Mutating a minibinder against NusG

A phenylalanine on a helix of the target lies amid the site studied here, with further hydrophobic side chains and several arginines nearby. The target is the transcription termination/antitermination protein NusG from Roseobacteraceae, and the binder has 70 residues. Every complex is a model, and every binding outcome is a prediction drawn from such models.

Target sequence: MTTSISTDLQNTARCPDSWFAAQLRPNMNLIAERNLARQGFETFNPARLETRRNRGRLRTEARRLFPGYVFVRFNSAGPGWEAINSTRGVIRLVTGPAAVPQALPLAFMAELFRRCDGTGLLHPDPSLKQGDAVRISHGPFSGILSRIAEMDTQERVHLLIHIMGRKVRTAVPRSAVHKVTQAVPA

Starting binder: MTKEEFAKYIREDGGALLVELFLDYIKEERKKTGDYDKPLKEIAGMDEEEFLDKGYEIYLKKYPEEKENQ

Predicted complex (target, then binder):
Amino acid sequence: MTTSISTDLQNTARCPDSWFAAQLRPNMNLIAERNLARQGFETFNPARLETRRNRGRLRTEARRLFPGYVFVRFNSAGPGWEAINSTRGVIRLVTGPAAVPQALPLAFMAELFRRCDGTGLLHPDPSLKQGDAVRISHGPFSGILSRIAEMDTQERVHLLIHIMGRKVRTAVPRSAVHKVTQAVPA
Amino acid sequence: MTKEEFAKYIREDGGALLVELFLDYIKEERKKTGDYDKPLKEIAGMDEEEFLDKGYEIYLKKYPEEKENQ
Repeated sequence: MTTSISTDLQNTARCPDSWFAAQLRPNMNLIAERNLARQGFETFNPARLETRRNRGRLRTEARRLFPGYVFVRFNSAGPGWEAINSTRGVIRLVTGPAAVPQALPLAFMAELFRRCDGTGLLHPDPSLKQGDAVRISHGPFSGILSRIAEMDTQERVHLLIHIMGRKVRTAVPRSAVHKVTQAVPA
Repeated sequence: MTKEEFAKYIREDGGALLVELFLDYIKEERKKTGDYDKPLKEIAGMDEEEFLDKGYEIYLKKYPEEKENQ
């Protein structure tokens, strides 16, 4: 229960940094991220593995979740963040009224970080396991409720789907399923 | 699913469904409008309740059968 004590100290002592979005110039992601890092800003640019069939073979490529953007951590109440807007490769921070940067929701950023590795690659929900009830979100079986029959070390899950009274085993990327808490018959 | 049940599920799930719903939402809004700023600006500045409310709206659009169950 040590986290409760740490939480109390955080709540009473500090105004924490938040995450903001910065729009990048086309094809300047690496330059912008490097320049922001040199200025001392922490950046985060999440990507997801996507598996596509190409000439009968599966190919997996990393694709950025937010093309043309990067997330940047800073305290908007402190000095120095305005330099982001003049950084090479950066068009501008995403702002609200009166050109004030607006923080992204904590729940949104926390989940992205929880699911990413150290290179910013979003992997499937780490809580997924054999027997979990899931809903399929992509592909020809989208919308179907099923249970995970087997976890694959190659970032896929194997599902048993009932089609015309038969159980059919199919493999989908982990990113194509979402865990559900509703009862799903085995 | 009611909004209250959705909120309970999101808290128990740790937000995974909510993030996937918003990723789909952002992708669809970019395709529809061509405006990369708009969906991020809409999400930026939301508090927890606003984020959850928007997520529920997106959820019902993606799974229209859940509207009939309310």

Mutations are always in the binder. Each variant is built on the working design, the best so far, and compared with it.

The first variant combines R30G and L40R. Binder R30 only grazes target P67, while L40, in the third helix, packs against target F66 and Y69. Predicted binding is far weaker, and no reliable pose emerges. A charge against two aromatic rings may be the cause, but glycine could also destabilize the second helix.

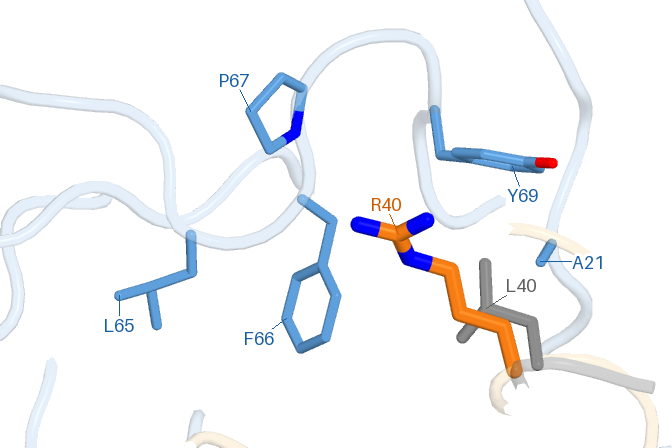
L40R overlaid on the earlier pose near target F66 and Y69, with the old side chain gray, the new one orange and target residues blue. Only one of the repeated predictions is pictured each time, with dashes for its possible hydrogen bonds; the discussion ignores those that don't recur across predictions.

K41A shortens a third-helix lysine that rests on target V94. The variant comes out far ahead in the prediction and becomes the working design. Alanine lightly touches target V94, T95 and G96, while binder M1 and Y9 gain contacts with target S142, R135 and I136. Removing a long, charged side chain may let the binder settle more comfortably.

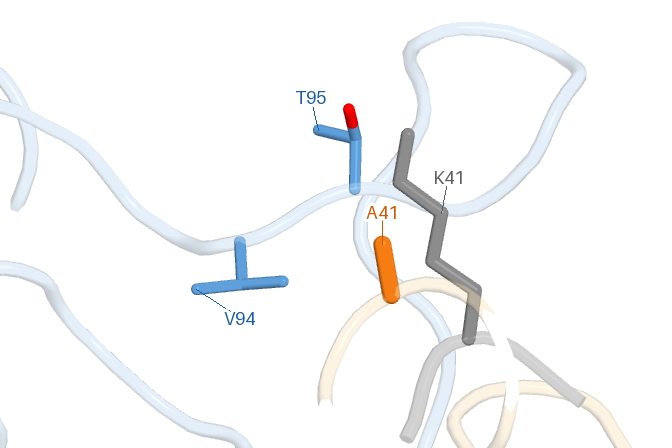
K41A beside target V94 and T95.

D37F replaces a third-helix aspartate that packs on target Y69 and shares a backbone hydrogen bond with it. Computed binding goes down sharply, and the binder cannot be placed with confidence. The ring is probably too bulky here, and it cannot form the salt bridge to target R92 seen in the starting model.

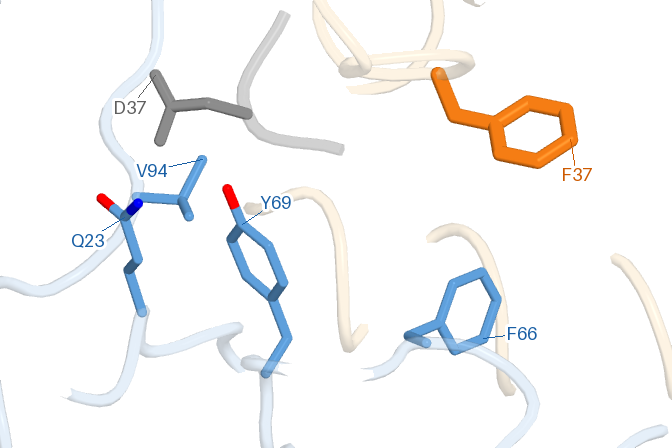
D37F overlaid on the earlier pose among target Q23, F66, Y69 and V94.

F22L alters a second-helix residue that lies against target F108. This variant underperforms in silico. Leucine still reaches F108, but binder L23 loses its contact with that ring, and binder Y9 loses a hydrogen bond to the backbone of target R135. The branched side chain may disturb the neighboring packing.

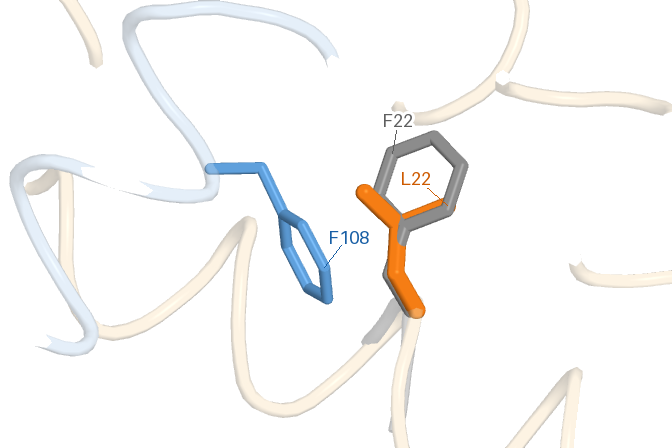
F22L beside target F108, with the old binder overlaid on the new pose.

I26L and D37V come together. Binder I26 packs on target F66 and F108, and D37 sits against target Y69. The pair falls far behind in the prediction, with no dependable pose. Losing the aspartate is a plausible cause, given D37F, but I26L may contribute.

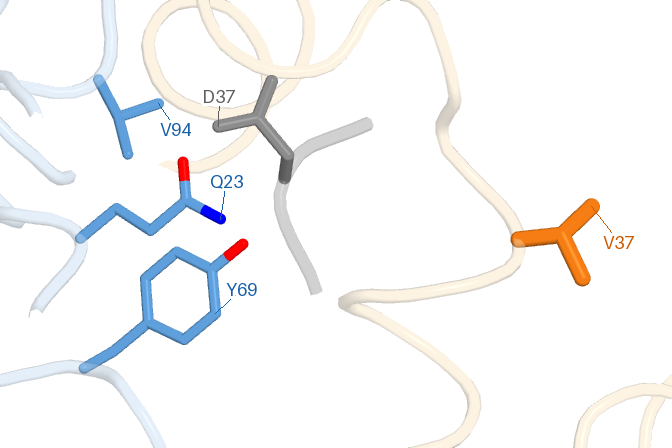
D37V overlaid on the earlier pose near target Q23, Y69 and V94.

A41D puts a carboxylate where alanine brushes target V94, T95 and G96. Predicted binding is much weaker, and the model finds no convincing arrangement. Both lysine and aspartate trail alanine, suggesting that this close approach leaves little room or water for a charged group.

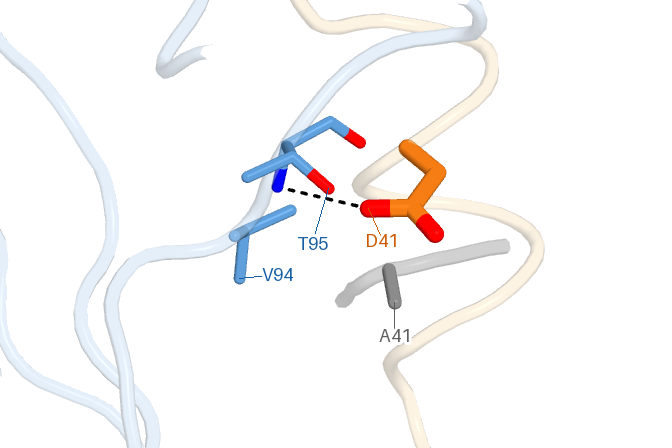
A41D beside target V94 and T95.

V19L enlarges a second-helix residue that contacts target F108, E111 and L112. The variant outperforms the working design in silico and replaces it. Leucine keeps the same partners as the pose shifts. Binder A16 gains packing on target D125 and I43 on target L104, while M1 and Y9 lose their contacts with target S142 and R135. The extra carbon probably fills the space against the target helix more fully.

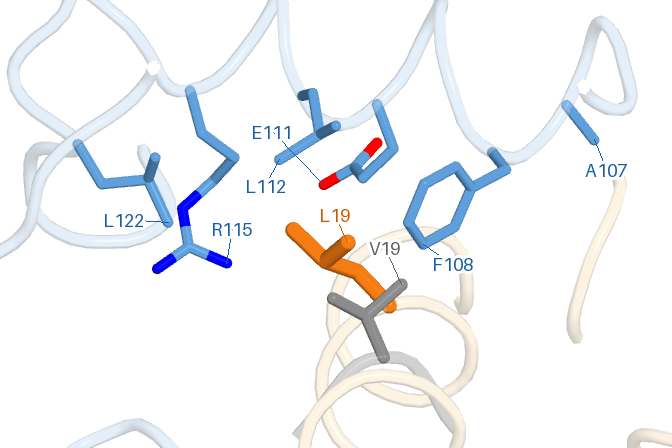
V19L among target F108, E111, L112 and R115.

A44L enlarges a loop residue that touches target Q102. Computed binding goes down. Leucine reaches target A21, Y69, F71 and L104, but the pose moves: binder A16 loses its backbone hydrogen bond to target E111 and its contact with D125, and binder F22 leaves target F108. The new packing seems to come at the expense of the second helix's fit.

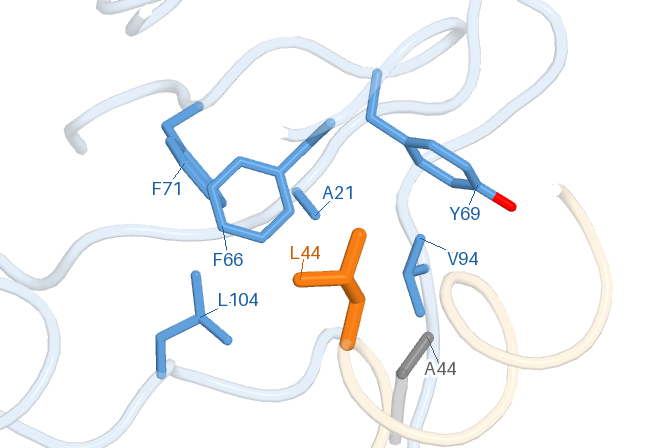
A44L among target A21, Y69, F71 and L104, with the old binder overlaid on the new pose.

A16S and L17F change adjacent second-helix positions. Binder A16 has a backbone hydrogen bond to target E111 and packs on D125, while L17 rests on target H178. Predicted binding is stronger, and both mutations enter the working design. Serine keeps alanine's contacts and adds a hydrogen bond to target R115, and phenylalanine spans target H178 and V180. Either addition, or both, could account for the gain.

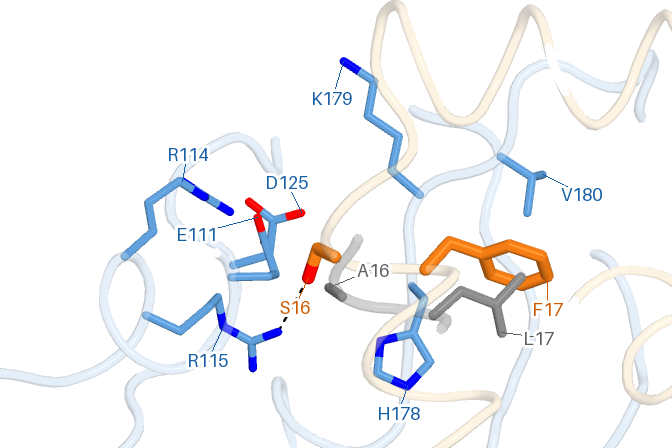
A16S and L17F near target E111, R115, D125, H178 and V180.

E20M removes a second-helix glutamate that forms salt bridges with target R48 and R115 and packs on H178. The variant comes out behind in the prediction. Methionine makes only glancing contact with the arginines, so the lost charge pairing is the likely cost.

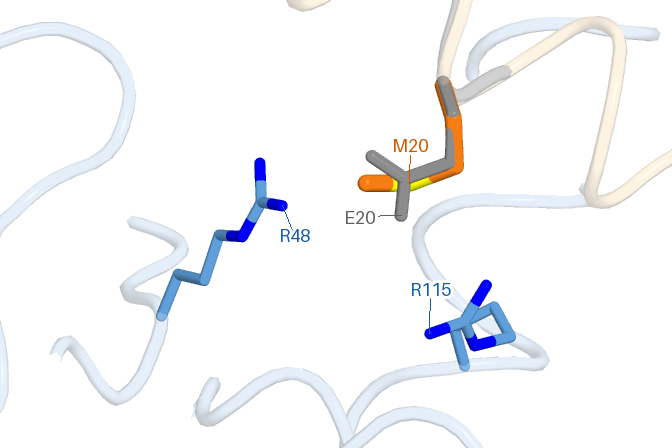
E20M near target R48 and R115, with the old binder overlaid on the new pose.

E20S changes the same arginine-bound glutamate, alongside F51L, which replaces a fourth-helix ring lying on target P105, A107 and F108. Computed binding drops steeply. Serine offers only a hydrogen bond to R115, and leucine reaches only P105. The pose shifts, with binder L23 and I43 both leaving target F108 and I43 also leaving L104. Weaker charge pairing and thinner packing may both contribute.

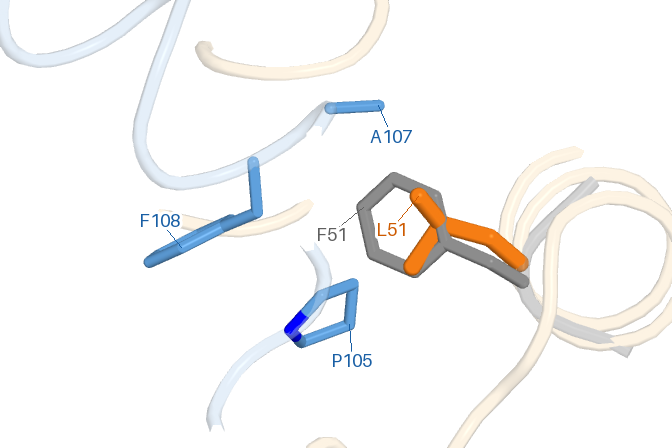
F51L near target P105, A107 and F108, with the old binder overlaid on the new pose.

S16R replaces the serine that contacts target E111, R115 and D125. Predicted binding is about unchanged, so serine stays. Arginine forms a salt bridge with D125 and a hydrogen bond to the backbone of target H123. However, it brings positive charge close to target R48 and R115, and binder E20 loses its bridge to R115. These effects appear to cancel.

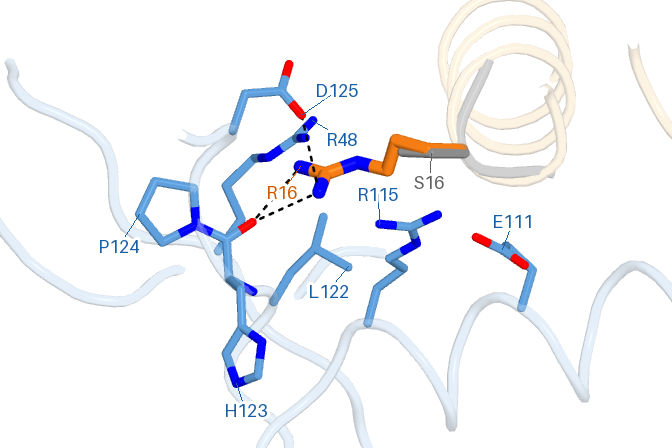
S16R among target R48, R115, H123 and D125, with the old binder overlaid on the new pose.

L23D changes a second-helix leucine nestled against target L65, F66 and F108. The variant underperforms by a wide margin in silico and yields no trustworthy pose. Aspartate would presumably have to shed water to enter this hydrophobic cluster, a costly step for a charged group.

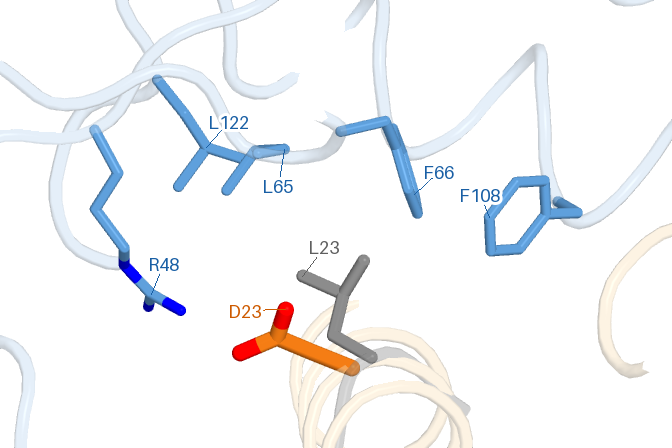
L23D overlaid on the earlier pose among target L65, F66 and F108.

E20L and L23M together alter the glutamate paired with target R48 and R115 and the leucine against target L65, F66 and F108. Predicted binding is far weaker. Position 20 makes no lasting contact, and methionine retains only L65. Binder Y63 gains a hydrogen bond to target H138, but binder K27 now approaches the like-charged target R48. The deficit exceeds that of E20M, though it cannot be divided between the two mutations.

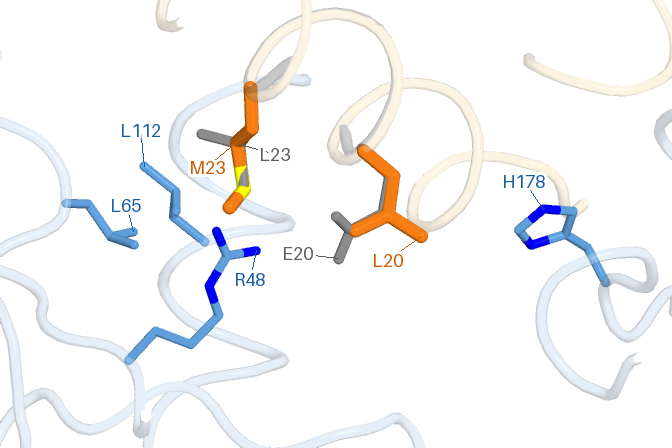
E20L and L23M near target R48, L65, L112 and H178, with the old binder overlaid on the new pose.

E20H and E65G remove two glutamates, the first bridging target R48 and R115 and the second, in the fifth helix, bridging target R135. Computed binding goes down. Histidine touches only target H178, and glycine has no persistent partner. New packing of binder D13 on target T181 and F17 on R135 apparently fails to offset the lost salt bridges.

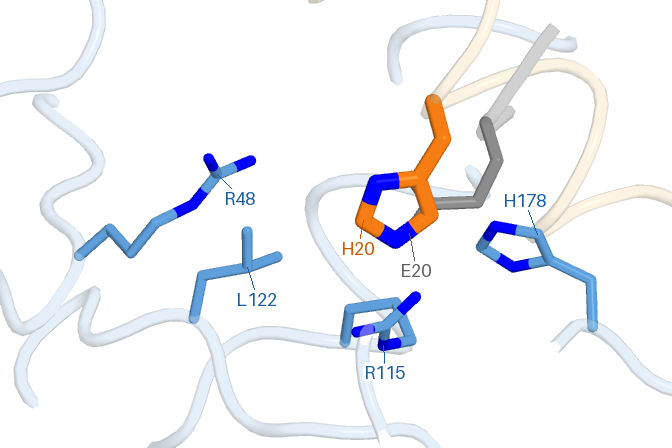
E20H near target R48, R115 and H178.

E48K reverses the charge of a fourth-helix residue with no steady hold on the target. The variant finishes about level in the prediction and is not kept. Lysine also finds no regular partner, which probably explains the indifference.

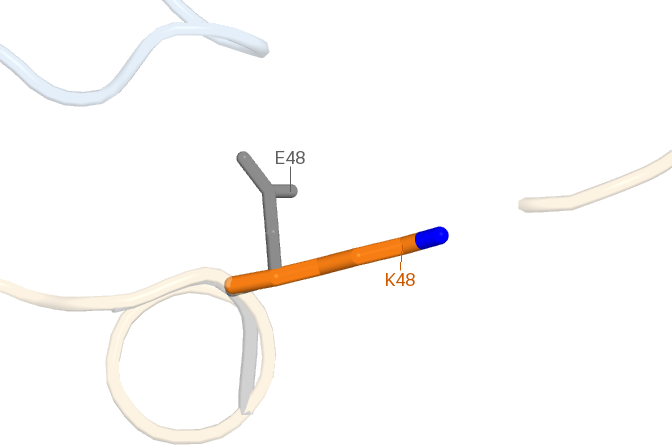
E48K, with the old binder overlaid on the new pose and no target residue near enough to draw.

F22M replaces the binder ring that packs on target F108. It performs about equally in silico, and phenylalanine is retained. Methionine preserves the contact, suggesting that aromaticity is dispensable and that a flexible, unbranched chain fits better than leucine.

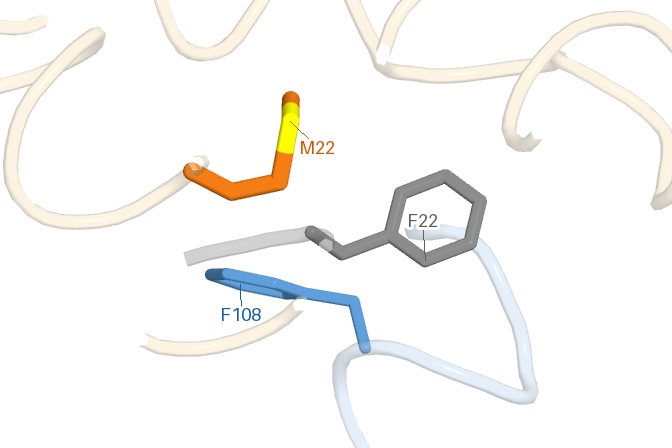
F22M beside target F108.

D13A trims a loop aspartate that just skims target T181. Computed binding holds roughly steady, and the mutation is not adopted. Alanine makes no consistent contact, so this position seems to contribute little.

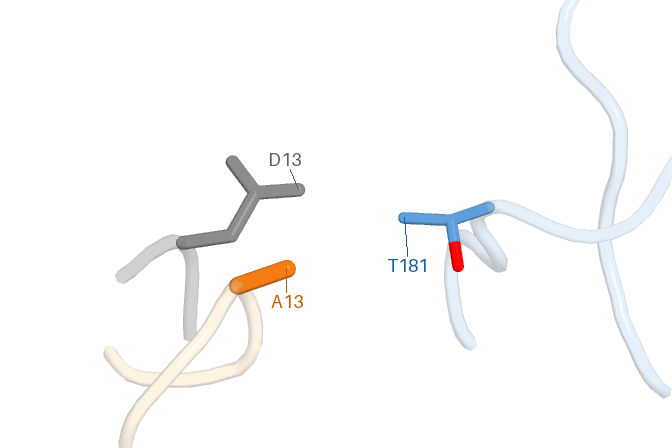
D13A near target T181.

The best design overall carries A16S, L17F, V19L and K41A. It comes out far ahead of the starting binder in the prediction, and its interface is modeled with confidence.

Final binder: MTKEEFAKYIREDGGSFLLELFLDYIKEERKKTGDYDKPLAEIAGMDEEEFLDKGYEIYLKKYPEEKENQ

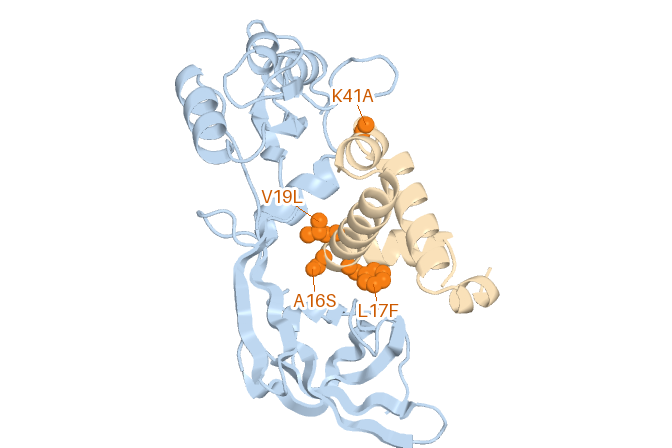
The final complex, with the target pale blue, the binder pale orange and side chains that differ from the start as orange spheres.

The predictions favor a binder that covers the hydrophobic surface around target F108 and F66. Binder L19, F22, L23, I26, I43 and F51 surround F108, while Y36 and L40 lie on target Y69. Leucine is preferred to valine at position 19, and phenylalanine or methionine to leucine at 22. Leucine at 23 is favored over aspartate. Support for I26, L40 and F51 is less direct, since they change only in paired mutations.

Around this core, the predictions favor acidic partners for the target's arginines: binder E20 for R48 and R115, D37 for R92 and, more tentatively, E65 for R135. Every variant lacking E20 or D37 has weaker predicted binding. Serine at 16 and phenylalanine at 17 are favored as a pair, and alanine suits positions 41 and 44. The changes to avoid are charge in the hydrophobic core or at 41, bulk at 44, and loss of the carboxylates at 20 and 37. Positions 13 and 48 tolerate the substitutions tried.